A tyrosine on a helix, in a stretch rich in aromatic side chains, was the most distinctive residue of the site studied on bacterial inosine-5'-monophosphate dehydrogenase. The binder was a nanobody, numbered sequentially along its chain rather than by an antibody scheme. All structures and binding outcomes described here were computed, not measured.

Target sequence: MRVEDLMTQKVFTVEPSDMIDRVFFLLHYEKVRHLPVIEKGKVVGIVSDRDLYKALGPKSNSSSITAEGTTELHVLPKKVTHIMHRGVITVTTDTYASKAANLMAENKIGALPVVDAKNKLVGILSATDILKVFAKLEHANEKRVEKIANTHK

Starting nanobody: QVQLQESGGGLVQAGGSLRLSCAVSGSTVSSLIMGWYRQAPGKQREFVASIFPDGITLYRDSVKGRFTISRDNAKNTVYLQMNSLKPEDTAVYYCNAAKRARSRSARPDDYWGQGTQVTVSS

Backbone model:
């Protein structure tokens, strides 16, 4: 399998000048964990939910439940450029899924932006995407092994 | 088209209170991410507070316990209750609305009001 077979093709992105409330909006409502940071058509960084949580206000005081039972969050006034990781590892659509998985494991990263031959962002591949495919393939293999074992009884 | 109109600004003494209103037309307020931003002279616009469709609220840490964002769905209006005002809260306050993105490759559309001046005297 290659990255293009597993990747999410429509990717939410942010810009270095965006405020972190925008990051929260995207991560919370679009249920994504990573946002590539794009400047002038190029990937210049990546922001994760972990990075957002670092930008919340003082620990234990960053959230509360109102009298109405709703959640109240408090954030420091920061821009994406202040919390993003630079030096982003990217892969291409033709990269083998195994190589992408090794990059994630060796570098302890949860997502890889996917670029085309012209270095344009075309997708994102997450560790979750890989795990979902592995779970389906391994489950199907377990059923085949169980069926074979039962046939020899 | 989403349109936003702020009101409720003015001059107030330190320690006083103001309530800003943002009337929304062209969309239902409960379907939008609504927010308040402010800009003091010579400074960049900064985040103040937001309220999400599900009712989660988000605040700039420096306004914790002093400002409350709320909405009235029947009036299609968002409020910012500002208590214990300080001179450093002096700014033009802007209402912001963001639609949830329909395209993953694009930023959500942002809509801005004209702004309302808040001046806190010492």
């Amino acid at each position: 399998m290659r990255v293009e077979d597993l990747m999410t093709q429509k990717v939410f992105t942010v810009e270095p000048s965006d405020m972190i409330d925008r990051v929260f909006f995207l991560l919370h409502y679009e249920k994504v964990r990573h946002l590539p940071v794009i400047e002038k058509g190029k990937v210049v960084g990546i922001v994760s939910d972990r990075d957002l949580y670092k930008a919340l206000g003082p620990k234990s005081n960053s959230s509360s439940i109102t009298a109405e039972g709703t959640t109240e969050l408090h954030v420091l006034p920061k821009k994406v450029t202040h919390i993003m990781h630079r030096g982003v590892i990217t892969v291409t659509t033709d990269t083998y899924a195994s190589k992408a998985a090794n990059l994630m494991a060796e570098n302890k990263i949860g997502a890889l932006p996917v670029v085309d031959a012209k270095n344009k962002l075309v997708g994102i591949l997450s560790a979750t995407d890989i795990l979902k495919v592995f779970a389906k393939l391994e489950h199907a293999n377990e059923k085949r092994v169980e069926k074979i074992a039962n046939t020899h009884k | 088209q989403v349109q936003l109109q702020e009101s409720g600004g003015g001059l107030v003494q330190a320690g006083g209170s103001l309530r800003l209103s943002c009337a929304v037309s062209g969309s239902t307020v409960s379907s939008l991410i609504m927010g308040w931003y402010r800009q003091a002279p010579g400074k960049q616009r900064e985040f103040v507070a937001s309220i999400f469709p599900d009712g989660i609220t988000l605040y700039r840490d420096s306004v914790k316990g002093r400002f409350t964002i709320s909405r009235d769905n029947a009036k299609n209006t968002v409020y910012l209750q500002m208590n214990s005002l300080k001179p450093e809260d002096t700014a033009v306050y802007y209402c912001n609305a963001a639609k949830r993105a329909r395209s993953r490759s694009a930023r959500p559309d942002d809509y801005w009001g004209q702004g309302t001046q808040v001046t806190v005297s010492s």

That tyrosine, Y29, lay near the target's F24, F25 and H28. The nanobody's CDR2 covered this helical face and paired its backbone with the target strand from T71 to V75, while CDR3 reached toward the loop around the target's F12. Each mutant was made from the best design so far, called the baseline, and compared with it.

The first mutant carried A to K at position 98, in CDR3, where alanine had only grazed the target's R22. In this binder, the substitution boosted predicted binding, and it entered the baseline. The lysine formed a salt bridge with the target's D21, and the binder's R107 settled against R22. A long, positive side chain plausibly reached surface that alanine could not.

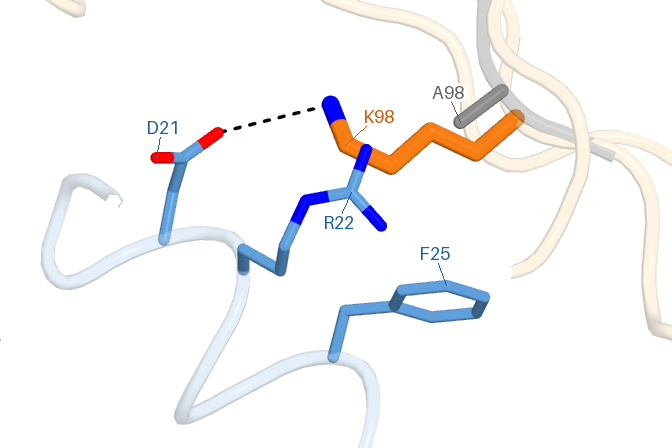
A to K at position 98 beside target D21, R22 and F25, with the old side chain gray, the new one orange and target residues blue. Only one of the repeated predictions is pictured each time, with dashes for its possible hydrogen bonds; the text follows the consensus of the predictions, so the two can differ.

Next, I to V at position 33 in CDR1 was paired with G to S at position 55 in CDR2. The isoleucine had rested on the target's F25, and the glycine had skimmed its T70 and T71. The computed effect was an improvement, and both were kept. Valine touched Y29 as well as F25, serine lay against T70, and the binder's S31 and A101 gained backbone hydrogen bonds to target Y29 and E30. The smaller valine may have let the helix sit closer, although neither substitution was tested alone.

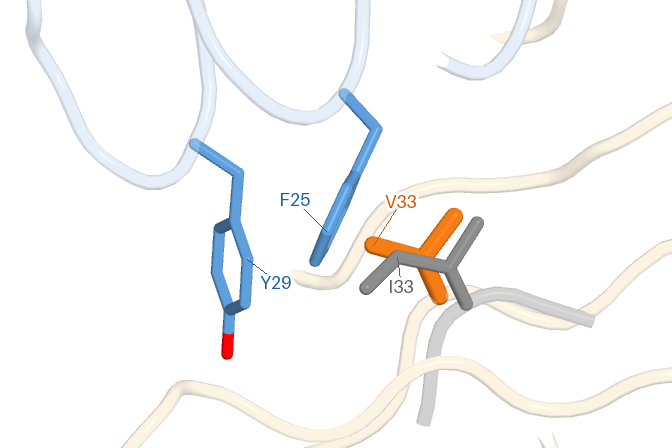
I to V at position 33, with target F25 and Y29.

P to S at position 108 replaced a CDR3 proline lying on the target's F12 and L26. Predicted binding was essentially unaltered, and the baseline stood. Serine made no lasting contact, and the binder also lost the K98 salt bridge and a backbone hydrogen bond from A106 to target T13. These contacts were apparently dispensable, so the bridge alone might not explain the earlier benefit of lysine.

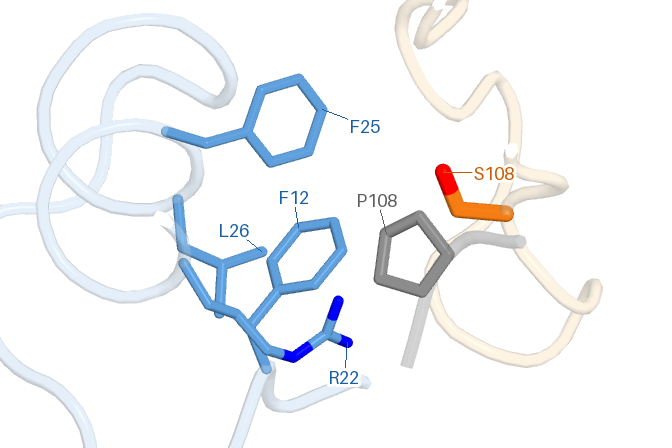
P to S at position 108, with target F12, R22, F25 and L26.

F to L at position 52 altered a CDR2 residue nestled among the target's F24, F25, H28 and Y29. This reduced predicted binding and was discarded. Leucine kept only F24 and Y29, and the binder's S31 and V33 lost their hold on Y29. A broad, flat ring probably filled this aromatic cluster better than a branched chain.

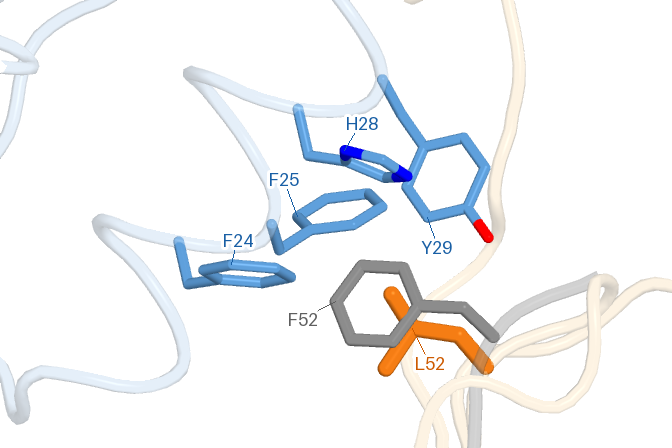
F to L at position 52, with target F24, F25, H28 and Y29.

S to R at position 55 enlarged a residue that leaned on the target's T70. The modelled effect was neutral, so serine remained. Arginine made the same contact, suggesting that its extra length and charge found no useful partner.

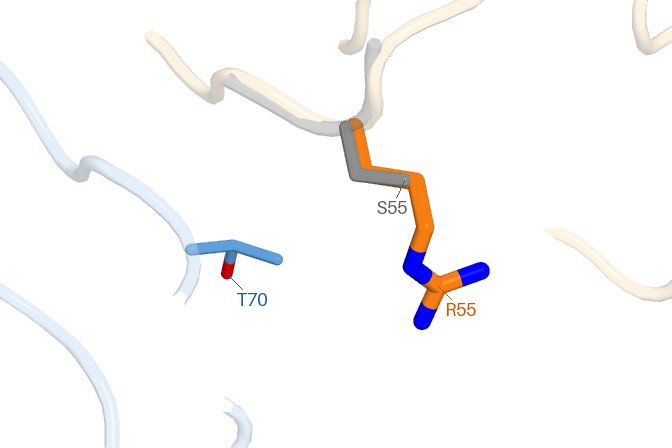
S to R at position 55, with target T70.

L to W at position 58 changed the CDR2 leucine seated between the target's helix and strand, against D21, F24, L73 and V75. The result was much weaker predicted binding, and the mutant was dropped. It could not be placed reliably on the target, perhaps because tryptophan was too bulky for that recess.

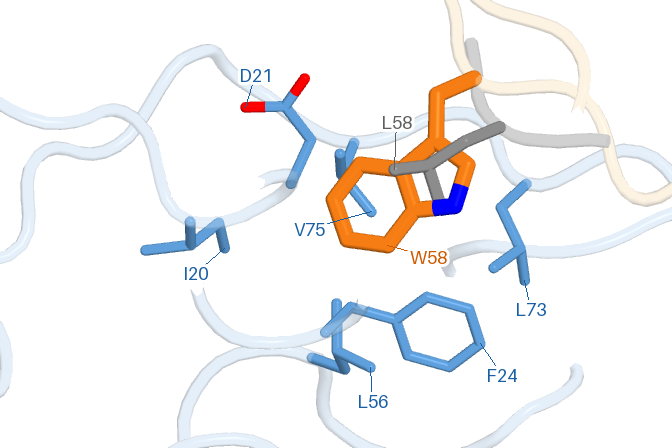
L to W at position 58, with target I20, D21, F24, L56, L73 and V75.

S to G at position 55 was then combined with R to H at position 100. The serine had touched the target's T70, while the CDR3 arginine had lain on Y29 and hydrogen-bonded to its backbone. Together they boosted predicted binding and became the new baseline. Histidine packed against both Y29 and E30 and hydrogen-bonded to E30, whereas glycine made little contact and the K98 salt bridge disappeared. A compact polar ring may have suited the end of the helix, though its contribution was not isolated.

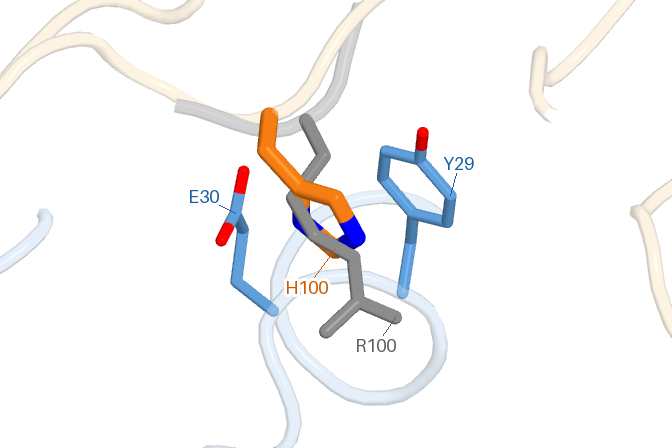
R to H at position 100, with target Y29 and E30.

L to D at position 58 came with S to N at position 105. The leucine had occupied the recess by the target's F24, L73 and V75, and the CDR3 serine had no persistent partner. The computed effect was a large reduction, and neither was retained. No dependable pose emerged. Burying a carboxylate among hydrophobic residues, close to the target's acidic D21, seemed the likelier cause.

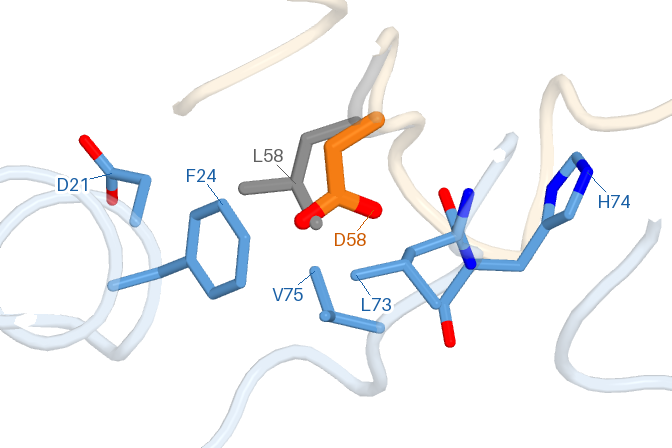
L to D at position 58, laid onto the earlier design's pose, with target D21, F24, L73, H74 and V75.

T to K at position 57 and Y to H at position 59 both fell in the paired segment of CDR2. The threonine's backbone had bonded to the target's T71 and L73, and the tyrosine's to L73 and V75, with its ring on E72 and H74. Predicted binding was about the same, and the baseline was unchanged. Lysine now touched E72 and histidine hydrogen-bonded to it. The backbone pairing survived and probably mattered more than these additions.

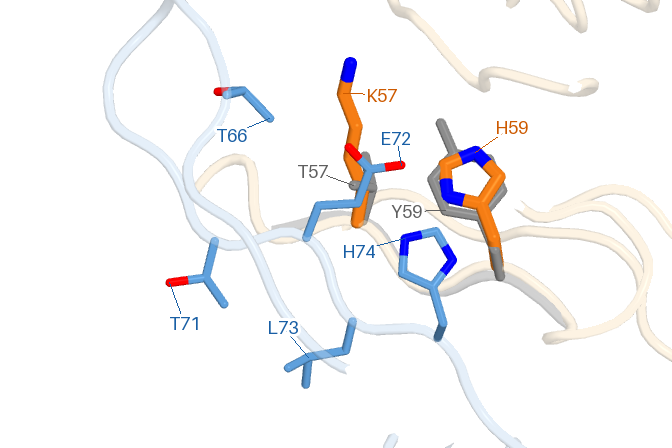
Y to H at position 59 and T to K at position 57, with target T66, T71, E72, L73 and H74.

Y to H at position 59 was also made alone, replacing the same ring over the target's E72 and H74. It did not appreciably alter predicted binding and was not adopted. Histidine preserved the packing and backbone bonds without the hydrogen bond to E72, so a smaller ring appeared sufficient.

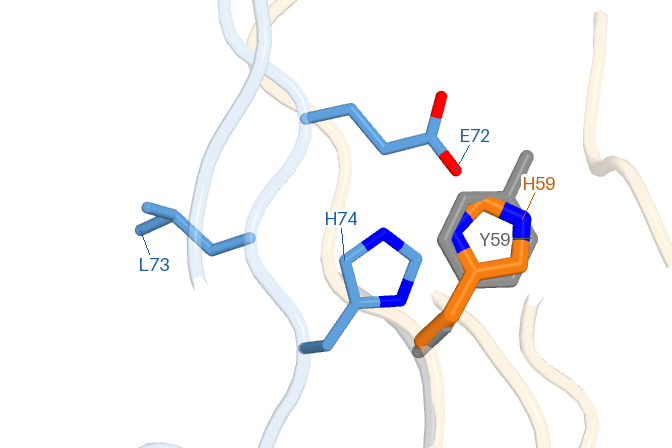
Y to H at position 59, with target E72, L73 and H74.

Another mutant joined V to I at position 33 with G to L at position 55. Valine had contacted the target's F25 and Y29, and glycine had brushed T70 and T71. The modelled effect was a large reduction, and both were rejected. Leucine touched T70, but isoleucine reached only F25, and the binder lost the bonding of S31 to Y29 and the packing of F52 on H28, despite regaining the K98 salt bridge. Since position 55 had earlier tolerated arginine, isoleucine holding the helix away was a plausible explanation, but leucine could have shared the blame.

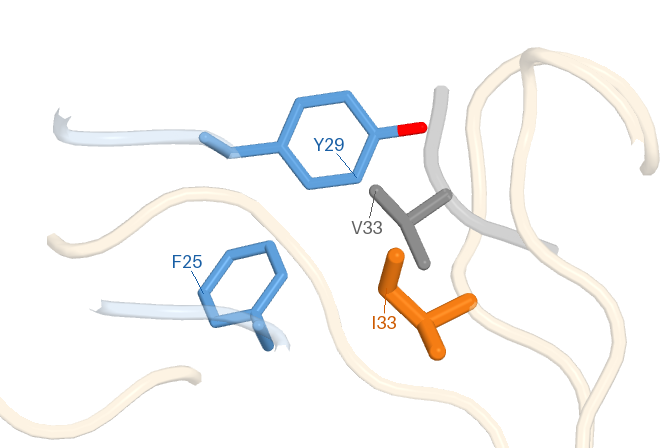
V to I at position 33, with target F25 and Y29.

Y to F at position 59 was tested with A to F at position 101. The tyrosine had covered the target's E72 and H74, and the CDR3 alanine had touched F12 and made a backbone hydrogen bond to E30. The pair produced weaker predicted binding and was set aside. F59 kept the tyrosine's contacts, but F101 hardly reached either partner, and the binder's S31 and V33 again lost Y29. This pointed, without proof, to excess bulk at position 101.

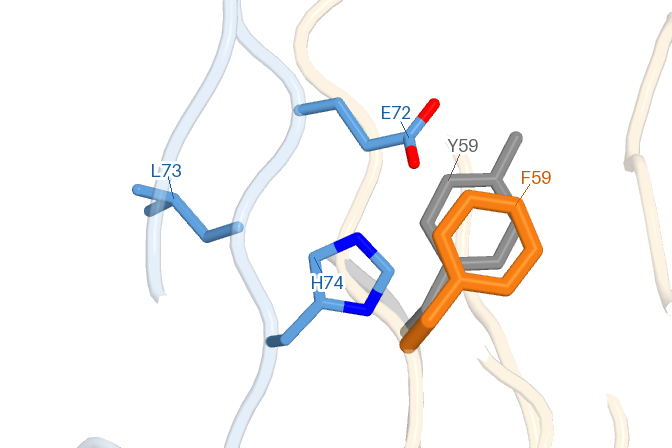
Y to F at position 59, with target E72, L73 and H74.

R to G at position 104 accompanied S to N at position 105, in CDR3. The arginine had rested on the target's Q9, while the serine had no regular contact. Predicted binding stayed much the same, as did the baseline. The new residues only skimmed the target's K10 and F12, suggesting that this stretch contributed little. The tolerance of asparagine also strengthened the case against aspartate at position 58.

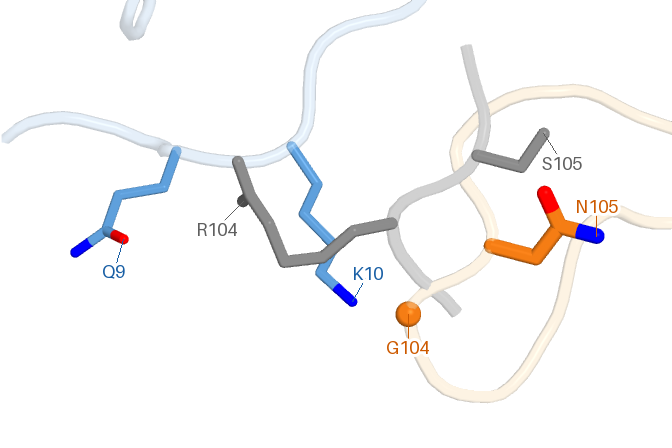
R to G at position 104 and S to N at position 105, with target Q9 and K10.

I to F at position 56 was combined with K to M at position 98. The CDR2 isoleucine had fitted against the target's F24, H28 and T71, and the lysine against F25. The computed effect was a steep reduction, and the mutant was abandoned. Without a trustworthy pose, crowding at position 56 could not be distinguished from the loss of charge at position 98.

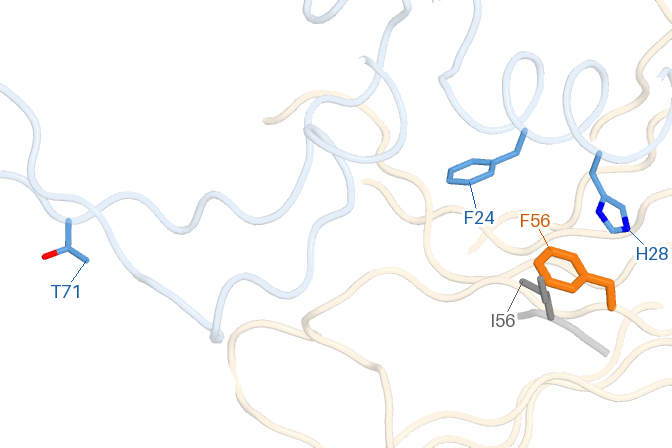
I to F at position 56, with target F24, H28 and T71.

S to I at position 31 changed a CDR1 residue whose backbone hydrogen-bonded to the target's Y29. Predicted binding was effectively unaltered, and serine was retained. Isoleucine made the same bond, as expected of an interaction that needed no particular side chain.

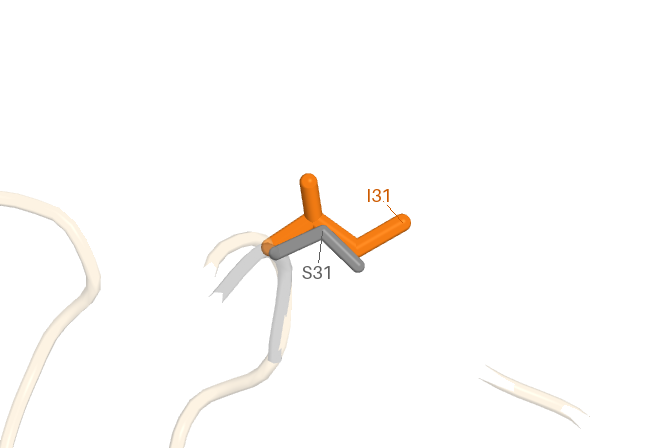
S to I at position 31, with no target residue close enough to be drawn.

S to A at position 31 was then paired with L to F at position 32, whose leucine had scarcely met the target's Y29, the serine's bonding partner. The pair left predicted binding about level and was not carried forward. Alanine kept the backbone bond and phenylalanine remained marginal, so both side chains seemed peripheral. A salt bridge gained between the binder's R107 and target E15 brought no evident benefit.

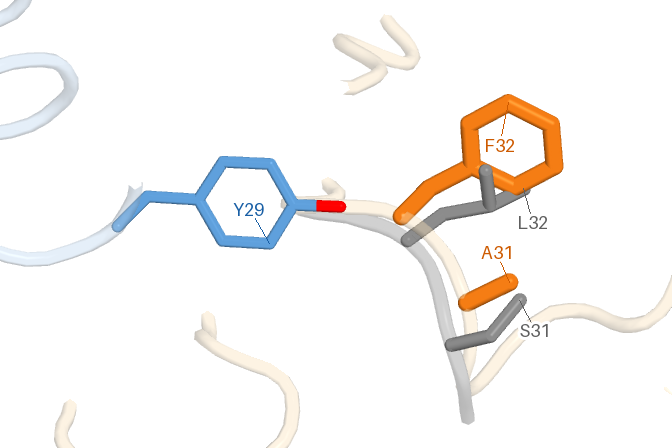
S to A at position 31 and L to F at position 32, with target Y29.

F to I at position 52 was made with K to R at position 99. The phenylalanine had filled the target's aromatic cluster, while the CDR3 lysine had only approached F25, Y29 and E30. The modelled effect was a large reduction, and the baseline stood. No reliable pose was obtained. Loss of the ring was the likelier cause, given the earlier result with leucine, although arginine was never tested separately.

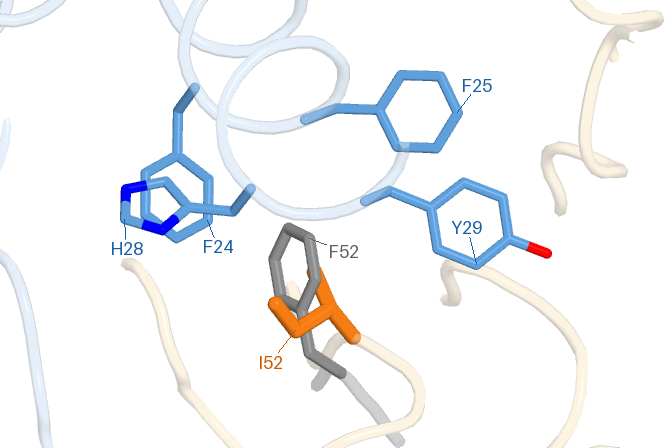
F to I at position 52, with target F24, F25, H28 and Y29.

The best design overall therefore carried I to V at position 33, A to K at position 98 and R to H at position 100, with position 55 back at glycine. It was predicted to bind far better than the starting nanobody, with moderate confidence in the modelled interface.

Final nanobody: QVQLQESGGGLVQAGGSLRLSCAVSGSTVSSLVMGWYRQAPGKQREFVASIFPDGITLYRDSVKGRFTISRDNAKNTVYLQMNSLKPEDTAVYYCNAKKHARSRSARPDDYWGQGTQVTVSS

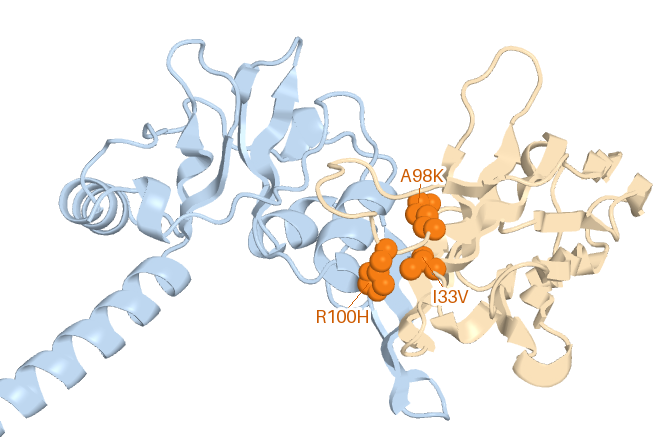
The whole final complex, with the target pale blue, the binder pale orange and side chains that differ from the start as orange spheres.

The predictions favored a binder that fitted closely on the target's aromatic helix while pairing its backbone, at positions 57, 59 and 61, with the neighboring strand. The interface appeared to depend most on an aromatic ring at position 52 and a medium-sized hydrophobic residue at position 58, with isoleucine the safest choice at position 56. Lysine was preferred to alanine at position 98, although its salt bridge did not persist. Valine at position 33, histidine at position 100 and a small residue at position 101 went with close contact to the target's Y29 and E30, on evidence from paired substitutions. Positions 31, 32, 57, 59, 104, 105 and 108 tolerated the changes in the neutral mutants, and extra contacts there offered little. The predictions argued against replacing the ring at position 52 with a branched chain, against bulk or negative charge at position 58 and, less certainly, against enlarging positions 33, 56 or 101.